# A nanobody interface with an AbiEii/AbiGii family nucleotidyl transferase

A site built from helices, strands and loops asks a binder to cover nonpolar side chains while satisfying the polar backbone groups exposed among them. The site examined here belongs to a nucleotidyl transferase of the AbiEii/AbiGii toxin family from Fundidesulfovibrio, and the binder is a 124-residue nanobody (VHH). All structures and mutational effects come from computation, and none is measured experimentally.

Target sequence: MQLDYEGLFKALSEAGIRYLLTGGVAVNFHGLPRMTFDVDLIVLFERDNLERLTTLLEGLGYVPRLPVPAAGLADEATREQWKRDKGLLAYTFMHPSQPMAEVDVMIDTPAPFEELAARGMNVPFGSTTVPLISREDLIATKLGSPRRQDICDVEALRKLEGGS

Starting nanobody sequence: QVQLQESGGGLVQAGGSLRLSCATSTHITSFLFMAWFRQAPGKEREFVAVLGVVIGNADYANSVKNRFTISRDNAKNTVYLQMNSLKPEDTAVYYCAASSVGFNGGSVDGYGNWGQGTQVTVSS

Structure prediction before any mutation:
């Protein structure tokens, strides 16, 4: 019932999707073993990038949780409206036959995509490479969260030696 | 199918040292975590050490801290466990394990790939 993480990252890379891995899986990549399921992405908020992402994920059997196109994320006013009016933290793709296999596109980010990507690193993973958020930016995505897991992740990430 | 192969076990006197090796049939970068577990006769398999493959961080069970060191050689697709100041209670079969994304790397249940084990016996 597990998501094929290597297969997903390979597909994202081969489709030329501009993204950065964040969230719990990024915590794993930063060397902290803990249970996690969802793939959380920060993406370049450009219409072409979002449309390629949507086409790719739909081709893999994913469907949006909301009845609105992901391409709306390209518009800053729409992103702000969704955060304010709907309380959305992420735009989620679900797989109907794999209920634990969600792919989340983060709506609110601590900095513009190009700045986060410039501080990130491309890491080998099996037959592909994964664009990984920096440790410091990963911490920034979790600061201010009341969630116990996010508080624990910040503490653990701060204790690591050697940075990105 | 990924294969993990331990070597370097044996008989050693208390206070001695051994270095275990775990060779993988694939690149180490196919995993996020490589770990050592051990199992003494009649006991459950227990955590010893874990290495985060991407950044090279390590963590250890309290019983082996400052005596054991996990390391790797990516060119040889090999993970090592250097065991110093060995005690009779370190006697066990030592297993290499590997995990990918989404596992709790501190638990036996978090690893999908295991070696066959190598015996370490520490005489008093």
């Amino acid at each position: 019932m597990q998501l094929d993480y290597e297969g997903l990252f390979k597909a994202l890379s081969e489709a030329g999707i501009r993204y950065l891995l964040t969230g719990g899986v990024a915590v794993n990549f930063h060397g902290l073993p803990r249970m996690t399921f969802d793939v959380d992405l920060i993406v370049l908020f450009e219409r072409d990038n979002l449309e390629r992402l949507t086409t790719l994920l739909e081709g893999l059997g994913y469907v949006p949780r909301l009845p609105v196109p992901a391409a709306g994320l390209a518009d800053e006013a729409t992103r702000e409206q969704w955060k304010r009016d709907k309380g959305l933290l992420a735009y989620t793709f679900m797989h109907p036959s794999q209920p634990m296999a969600e792919v989340d596109v983060m709506i609110d980010t601590p900095a513009p995509f190009e700045e986060l990507a410039a501080r990130g690193m491309n890491v080998p993973f099996g037959s592909t490479t994964v664009p990984l958020i920096s440790r410091e930016d990963l911490i920034a995505t979790k600061l201010g969260s009341p969630r116990r897991q996010d508080i624990c992740d910040v503490e653990a990430l701060r204790k690591l030696e050697g940075g990105s | 199918q990924v294969q993990l192969q331990e070597s370097g076990g044996g008989l050693v006197q208390a206070g001695g040292s051994l270095r275990l090796s775990c060779a993988t049939s694939t690149h180490i970068t196919s995993f996020l975590f490589m770990a050592w577990f051990r199992q003494a006769p009649g006991k459950e398999r227990e955590f010893v050490a874990v290495l985060g493959v991407v950044i090279g961080n390590a963590d250890y069970a309290n019983s082996v801290k400052n005596r054991f060191t996990i390391s790797r050689d990516n060119a040889k697709n090999t993970v090592y466990l250097q065991m110093n100041s060995l005690k009779p209670e370190d006697t066990a079969v030592y297993y290499c394990a590997a995990s990918s994304v989404g596992f709790n790397g501190g638990s036996v249940d978090g690893y999908g790939n295991w070696g066959q084990g190598t015996q370490v016996t520490v005489s008093s």

Numbering runs sequentially along each chain and follows no antibody scheme. In the starting model, all three binding loops of the nanobody (CDR1, CDR2 and CDR3) reach the target. Each mutant is made from, and compared with, the best design so far, called the parent sequence.

## CDR3 and CDR1 at target Gln2, Phe29 and Phe125

The first mutant changes binder Phe103 to Ile in CDR3, where the original ring rests against target Gln2. Predicted target engagement improves, and this mutant becomes the parent sequence.

Ile103 lies against target Pro33 and forms a backbone-to-backbone hydrogen bond with target Arg34, while binder Asn104 gains contact with target Met35. In exchange, binder Leu32 leaves target Asn28, binder Val101 leaves target Val25, and the backbone of binder Gly102 loses its hydrogen bond to Asn28. Residues branched at the beta carbon favor an extended backbone, which may help CDR3 pair with the target loop.

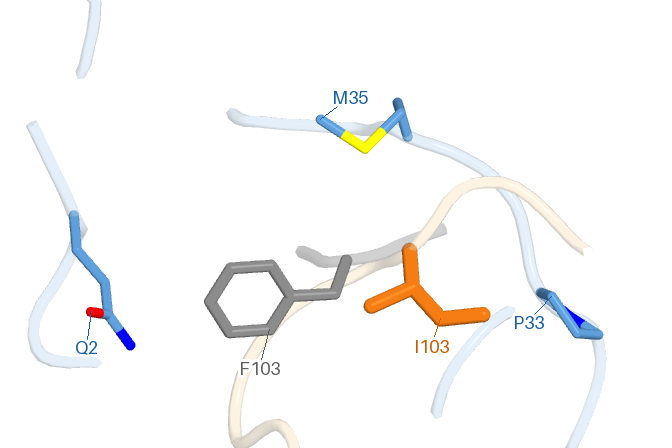
Binder Phe103 to Ile, with the old side chain in gray, the new one in orange and target Gln2, Pro33 and Met35 in blue. Only one of the repeated predictions is pictured each time, with dashes for its possible hydrogen bonds; the text goes by what most predictions agree on, which may be fewer bonds.

In CDR1, binder Leu32 to Tyr replaces a side chain that sits against target Phe29 and Phe125. When this mutation enters the binder, predicted affinity falls sharply. The mutant has no reliable bound model, so its contacts are unknown. A rigid phenol ring may fit poorly into the space that leucine occupies beside the two target rings.

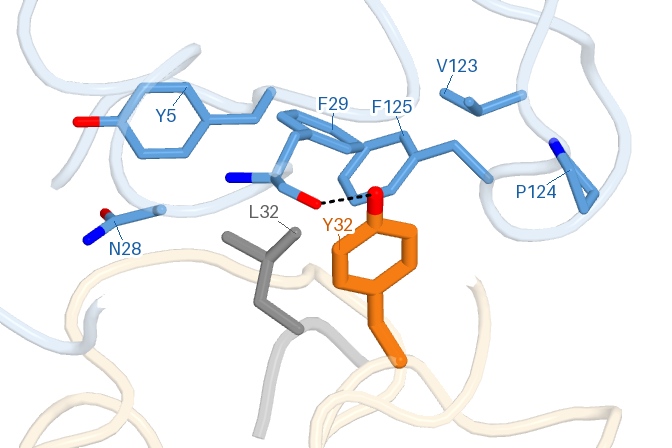
Binder Leu32 to Tyr, with target Tyr5, Asn28, Phe29, Val123, Pro124 and Phe125.

Binder Leu32 to His offers the same two phenylalanines a smaller, more polar ring. Against the parent sequence, the mutant is predicted to be a far poorer binder. Its placement on the target is also uncertain. Burying imidazole nitrogens against a nonpolar patch, without hydrogen-bond partners, would plausibly be costly.

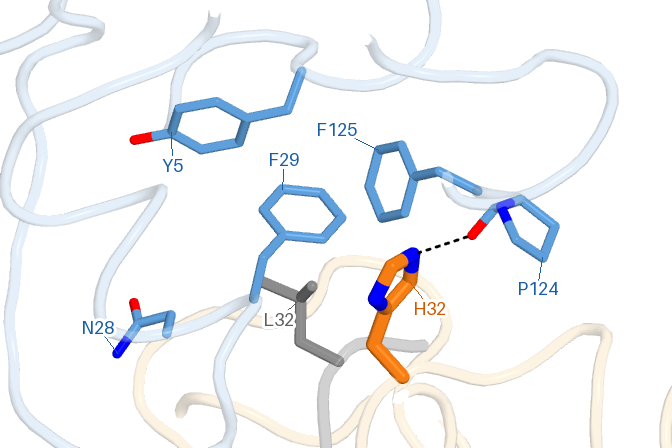
Binder Leu32 to His, with target Tyr5, Asn28, Phe29, Pro124 and Phe125.

## The target loop from Gly31 to Met35 and its surroundings

Binder Asn104 to Arg puts a long, positively charged side chain at the CDR3 position touching target Met35. Computed target engagement is comparable to that of the parent sequence, which is retained. Arg104 still meets Met35, and the starting contacts of binder Leu32 and Gly102 with target Asn28, and of binder Val101 with target Val25, return. Recovering them brings no evident net benefit.

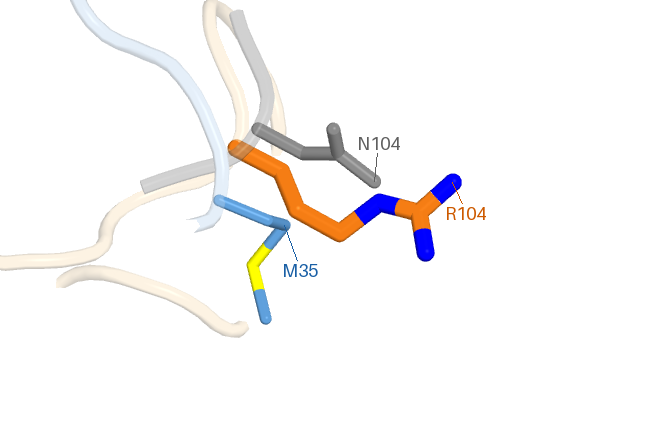
Binder Asn104 to Arg, with target Met35.

Binder Phe33 to Tyr adds a hydroxyl to a CDR1 ring that lies across target Asn28, Gly31, Leu32 and Pro33. With this mutation in place, modelled affinity drops steeply, and no dependable binding geometry emerges. The phenyl ring may fit so closely that a hydroxyl finds neither room nor a polar partner.

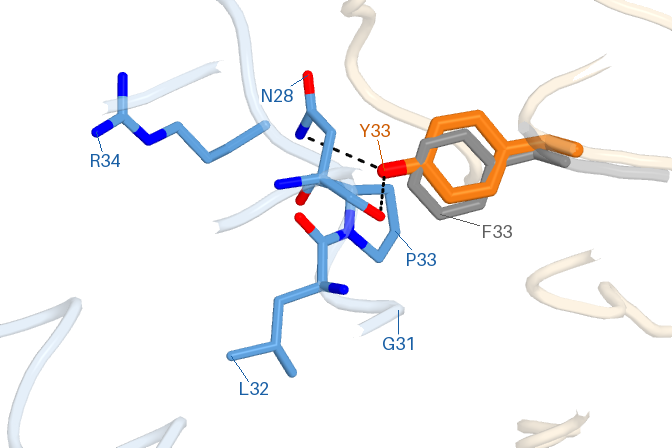
Binder Phe33 to Tyr, with target Asn28, Gly31, Leu32, Pro33 and Arg34.

Binder Ser100 to Phe enlarges a CDR3 residue that only grazes target Tyr5 and Phe125. The mutant is expected to bind far more weakly than the parent sequence. The new ring merely brushes Phe125, so it adds bulk without useful packing. The contacts do not explain so large a loss, although the ring might disturb the shape of CDR3.

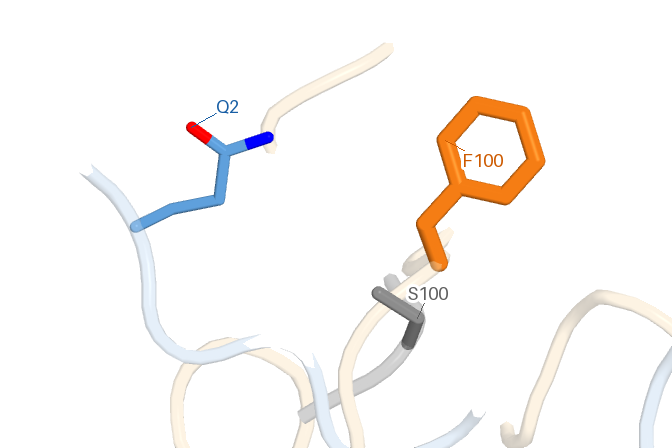
Binder Ser100 to Phe, with target Gln2.

Binder Asn104 to Asp turns the amide beside target Met35 into a negatively charged group of similar size. Predicted engagement stays about level, and the parent sequence keeps asparagine. Asp104 makes only glancing contact with target Arg34 and Met35. Since neither charge changes the outcome, this side chain probably contributes little.

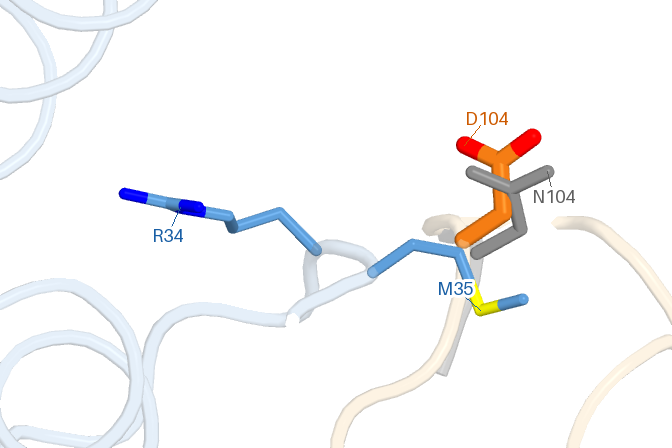
Binder Asn104 to Asp, with target Arg34 and Met35.

Binder Phe33 to Arg exchanges the ring covering target Asn28 and Gly31 to Pro33 for a flexible, charged chain. Once arginine is introduced, predicted affinity falls a long way. The complex cannot be modelled with confidence. Arginine would probably have to shed water here without an acidic partner to compensate.

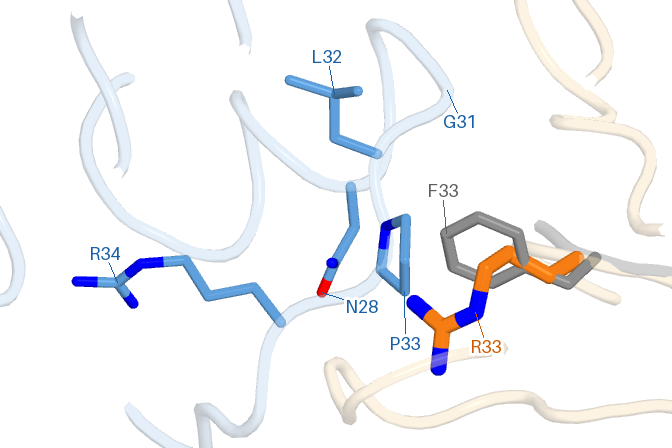
Binder Phe33 to Arg, with target Asn28, Gly31, Leu32, Pro33 and Arg34.

Binder Phe33 to Ile keeps a nonpolar residue against the same stretch of target but removes the ring. Relative to the parent sequence, the prediction is a much poorer binder, and its bound arrangement is unresolved. Hydrophobicity alone appears insufficient, perhaps because a short, branched chain cannot reproduce the reach and flat face of phenylalanine.

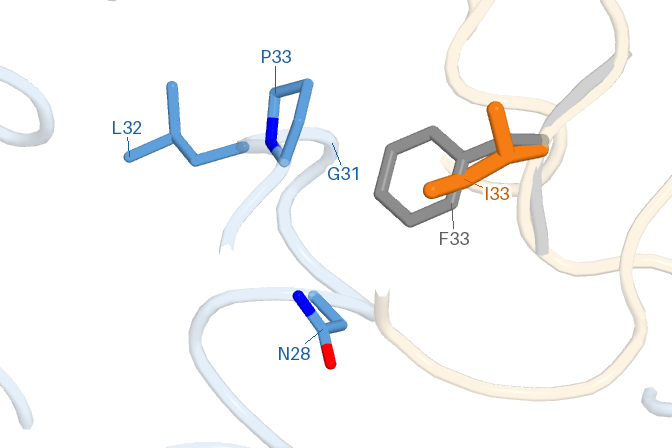
Binder Phe33 to Ile, laid onto the pose of the parent sequence, with target Asn28, Gly31, Leu32 and Pro33.

## CDR2 and CDR1 around target Phe29

Binder Val54 to Met lengthens a CDR2 side chain that contacts target Phe29 and Val123. Modelled target engagement is greatly reduced. Met54 keeps both partners and reaches target Pro124, while the starting contacts with target Asn28 and Val25 reappear elsewhere in the binder. These contacts do not account for the loss. One possibility is that ordering a long, flexible chain costs more than its added packing returns.

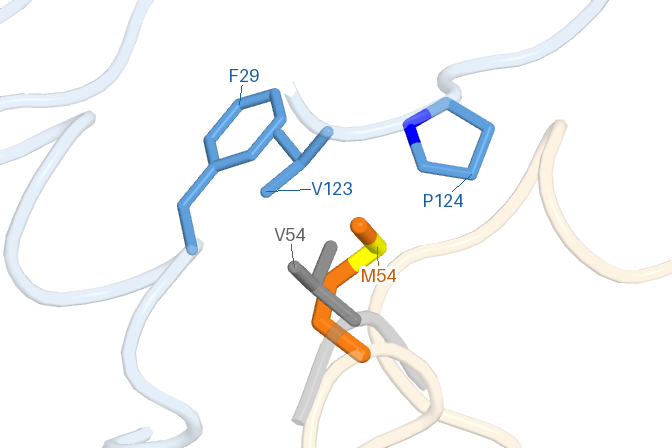
Binder Val54 to Met, with target Phe29, Val123 and Pro124.

Binder Gly52 to Thr adds a branched side chain where CDR2 makes faint contact with target Gly31. When threonine is put here, computed affinity declines severely, and the mutant yields no trustworthy complex. Glycine may allow a close approach, or a backbone conformation, that threonine prevents.

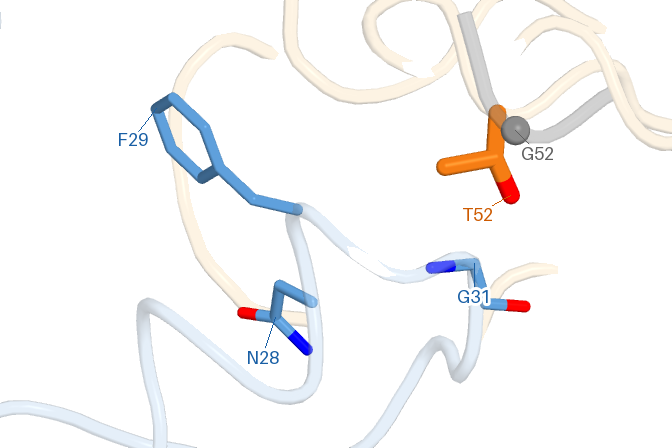
Binder Gly52 to Thr, with target Asn28, Phe29 and Gly31.

Binder Leu32 to Phe presents a wholly nonpolar ring where leucine meets target Phe29 and Phe125. The mutant is predicted to bind far less well than the parent sequence, and its position on the target remains in doubt. Polarity cannot explain this result. Together with the tyrosine and histidine mutants, it suggests that a flat, rigid ring is a poor shape for this space.

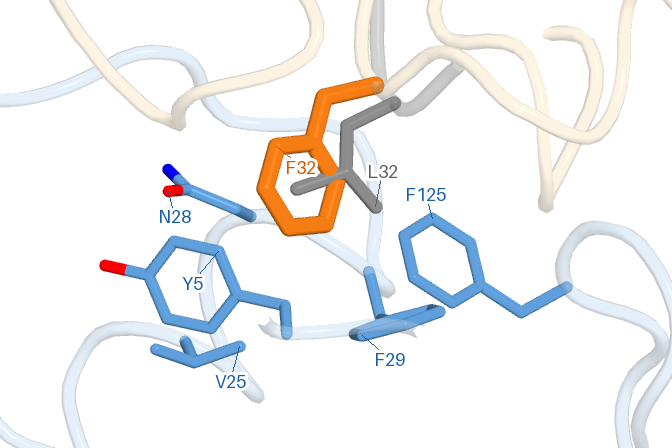
Binder Leu32 to Phe, with target Tyr5, Val25, Asn28, Phe29 and Phe125.

## CDR3 between target Tyr5 and Arg34

Binder Ser100 to Thr adds a methyl group to the residue skimming target Tyr5 and Phe125. Predicted engagement is similar to that of the parent sequence, so the mutation is not carried forward. Thr100 has no persistent target contact. Binder Leu32 regains target Asn28, and binder Val101 touches target Val25 and makes a backbone hydrogen bond to target Gln2. Position 100 seems to tolerate a small polar residue without needing it to touch the target.

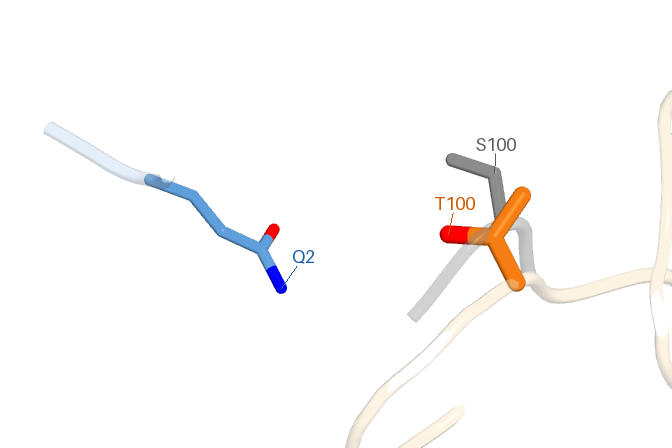
Binder Ser100 to Thr, with target Gln2.

Binder Ile103 to Val trims one carbon from the residue that lies on target Pro33 and pairs with the backbone of target Arg34. With valine in the binder, predicted affinity rises, and this mutant becomes the parent sequence. Both interactions persist, so the contacts alone do not explain the gain. Valine keeps the beta branch that phenylalanine lacks, and its smaller size may let the two backbones pair with less crowding.

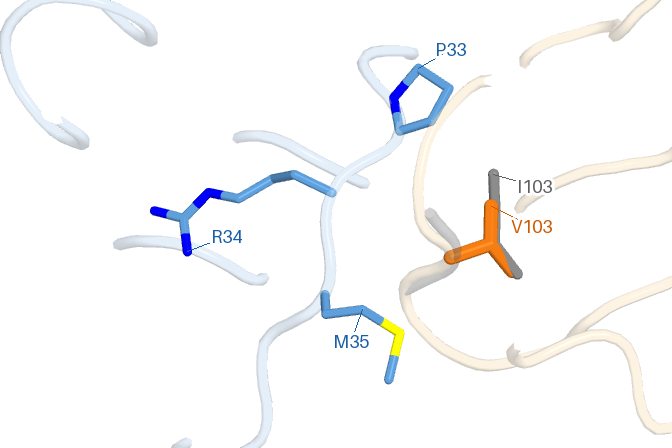
Binder Ile103 to Val, with target Pro33, Arg34 and Met35.

## CDR1 around target Asn28

Binder Leu32 to Met substitutes an unbranched nonpolar chain for the leucine against target Phe29 and Phe125. Against the new parent sequence, the mutant is predicted to be a poorer binder. Met32 retains both phenylalanines and also reaches target Tyr5 and Asn28. The loss is milder than with the aromatic residues, perhaps because methionine can bend into the space, although it is costlier to hold still than leucine.

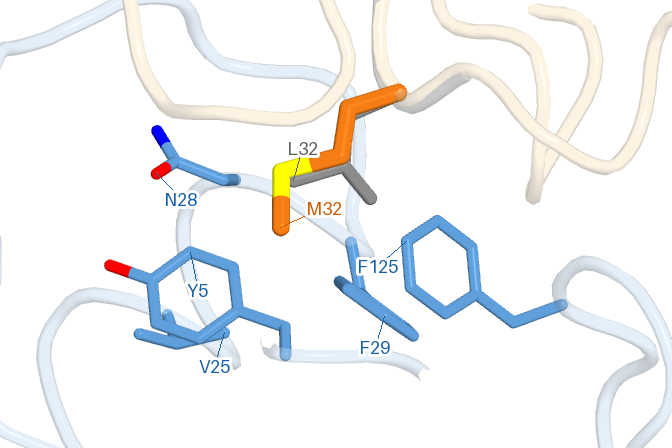
Binder Leu32 to Met, with target Tyr5, Val25, Asn28, Phe29 and Phe125.

Binder Phe33 to Val places a small, branched residue where the ring spans target Asn28, Gly31, Leu32 and Pro33. Computed engagement is far below that of the parent sequence, and no convincing bound structure results. Like isoleucine, valine probably leaves much of this surface uncovered.

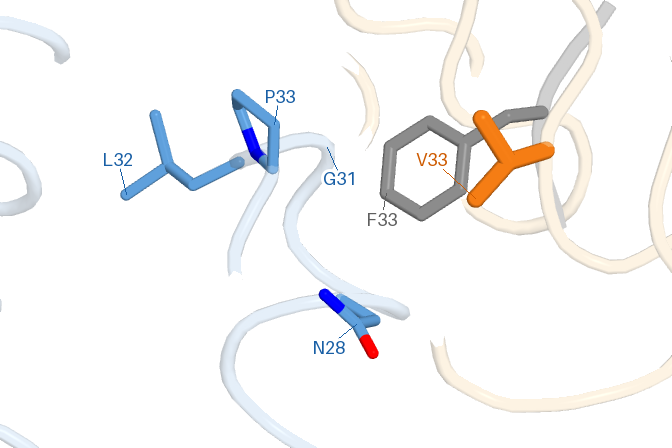
Binder Phe33 to Val, with target Asn28, Gly31, Leu32 and Pro33.

## The interface as a whole

The best design differs from the start only by binder Phe103 to Val, reached by way of isoleucine. It is predicted to bind far better than the starting nanobody, and its interface is modelled with confidence.

Final nanobody sequence: QVQLQESGGGLVQAGGSLRLSCATSTHITSFLFMAWFRQAPGKEREFVAVLGVVIGNADYANSVKNRFTISRDNAKNTVYLQMNSLKPEDTAVYYCAASSVGVNGGSVDGYGNWGQGTQVTVSS

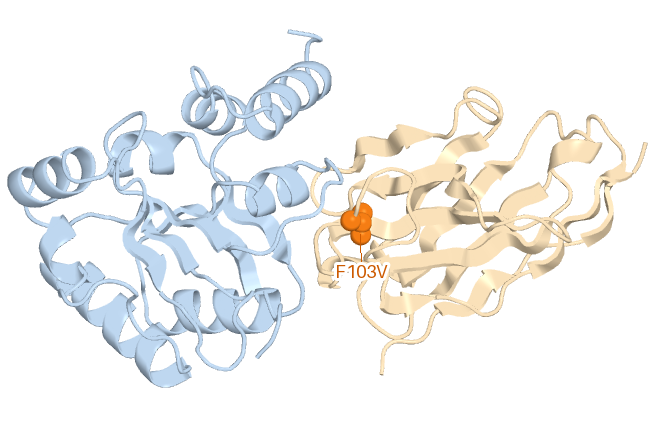
The final complex, with the target in pale blue, the binder in pale orange and the side chain of binder Val103 as orange spheres.

The predictions favor a closely fitted, largely nonpolar surface supported by backbone hydrogen bonds. In CDR1, they favor leucine at binder position 32, against target Phe29 and Phe125, and phenylalanine at position 33, across target Asn28 and Gly31 to Pro33. In CDR2, they favor glycine at position 52 and a compact valine at position 54, beside target Phe29 and Val123. In CDR3, they favor a small, beta-branched residue at position 103, which covers target Pro33 while its backbone pairs with target Arg34.

Other contacts are present but untested by mutation. Binder Thr29 and Asn57 hydrogen-bond to the backbones of target Gly126 and Gly31, respectively, binder Ile55 meets target His30, and binder Val101 rests on target Leu3 and Tyr5. Among the tested positions, 104 accepts either charge and 100 accepts threonine with little predicted change.

The predictions argue against rings or methionine at binder position 32, any of the tested replacements at 33, and added bulk such as threonine at 52, methionine at 54 or phenylalanine at 100. At this site, they appear to reward side chains of fitting shape over those that simply touch more of the target.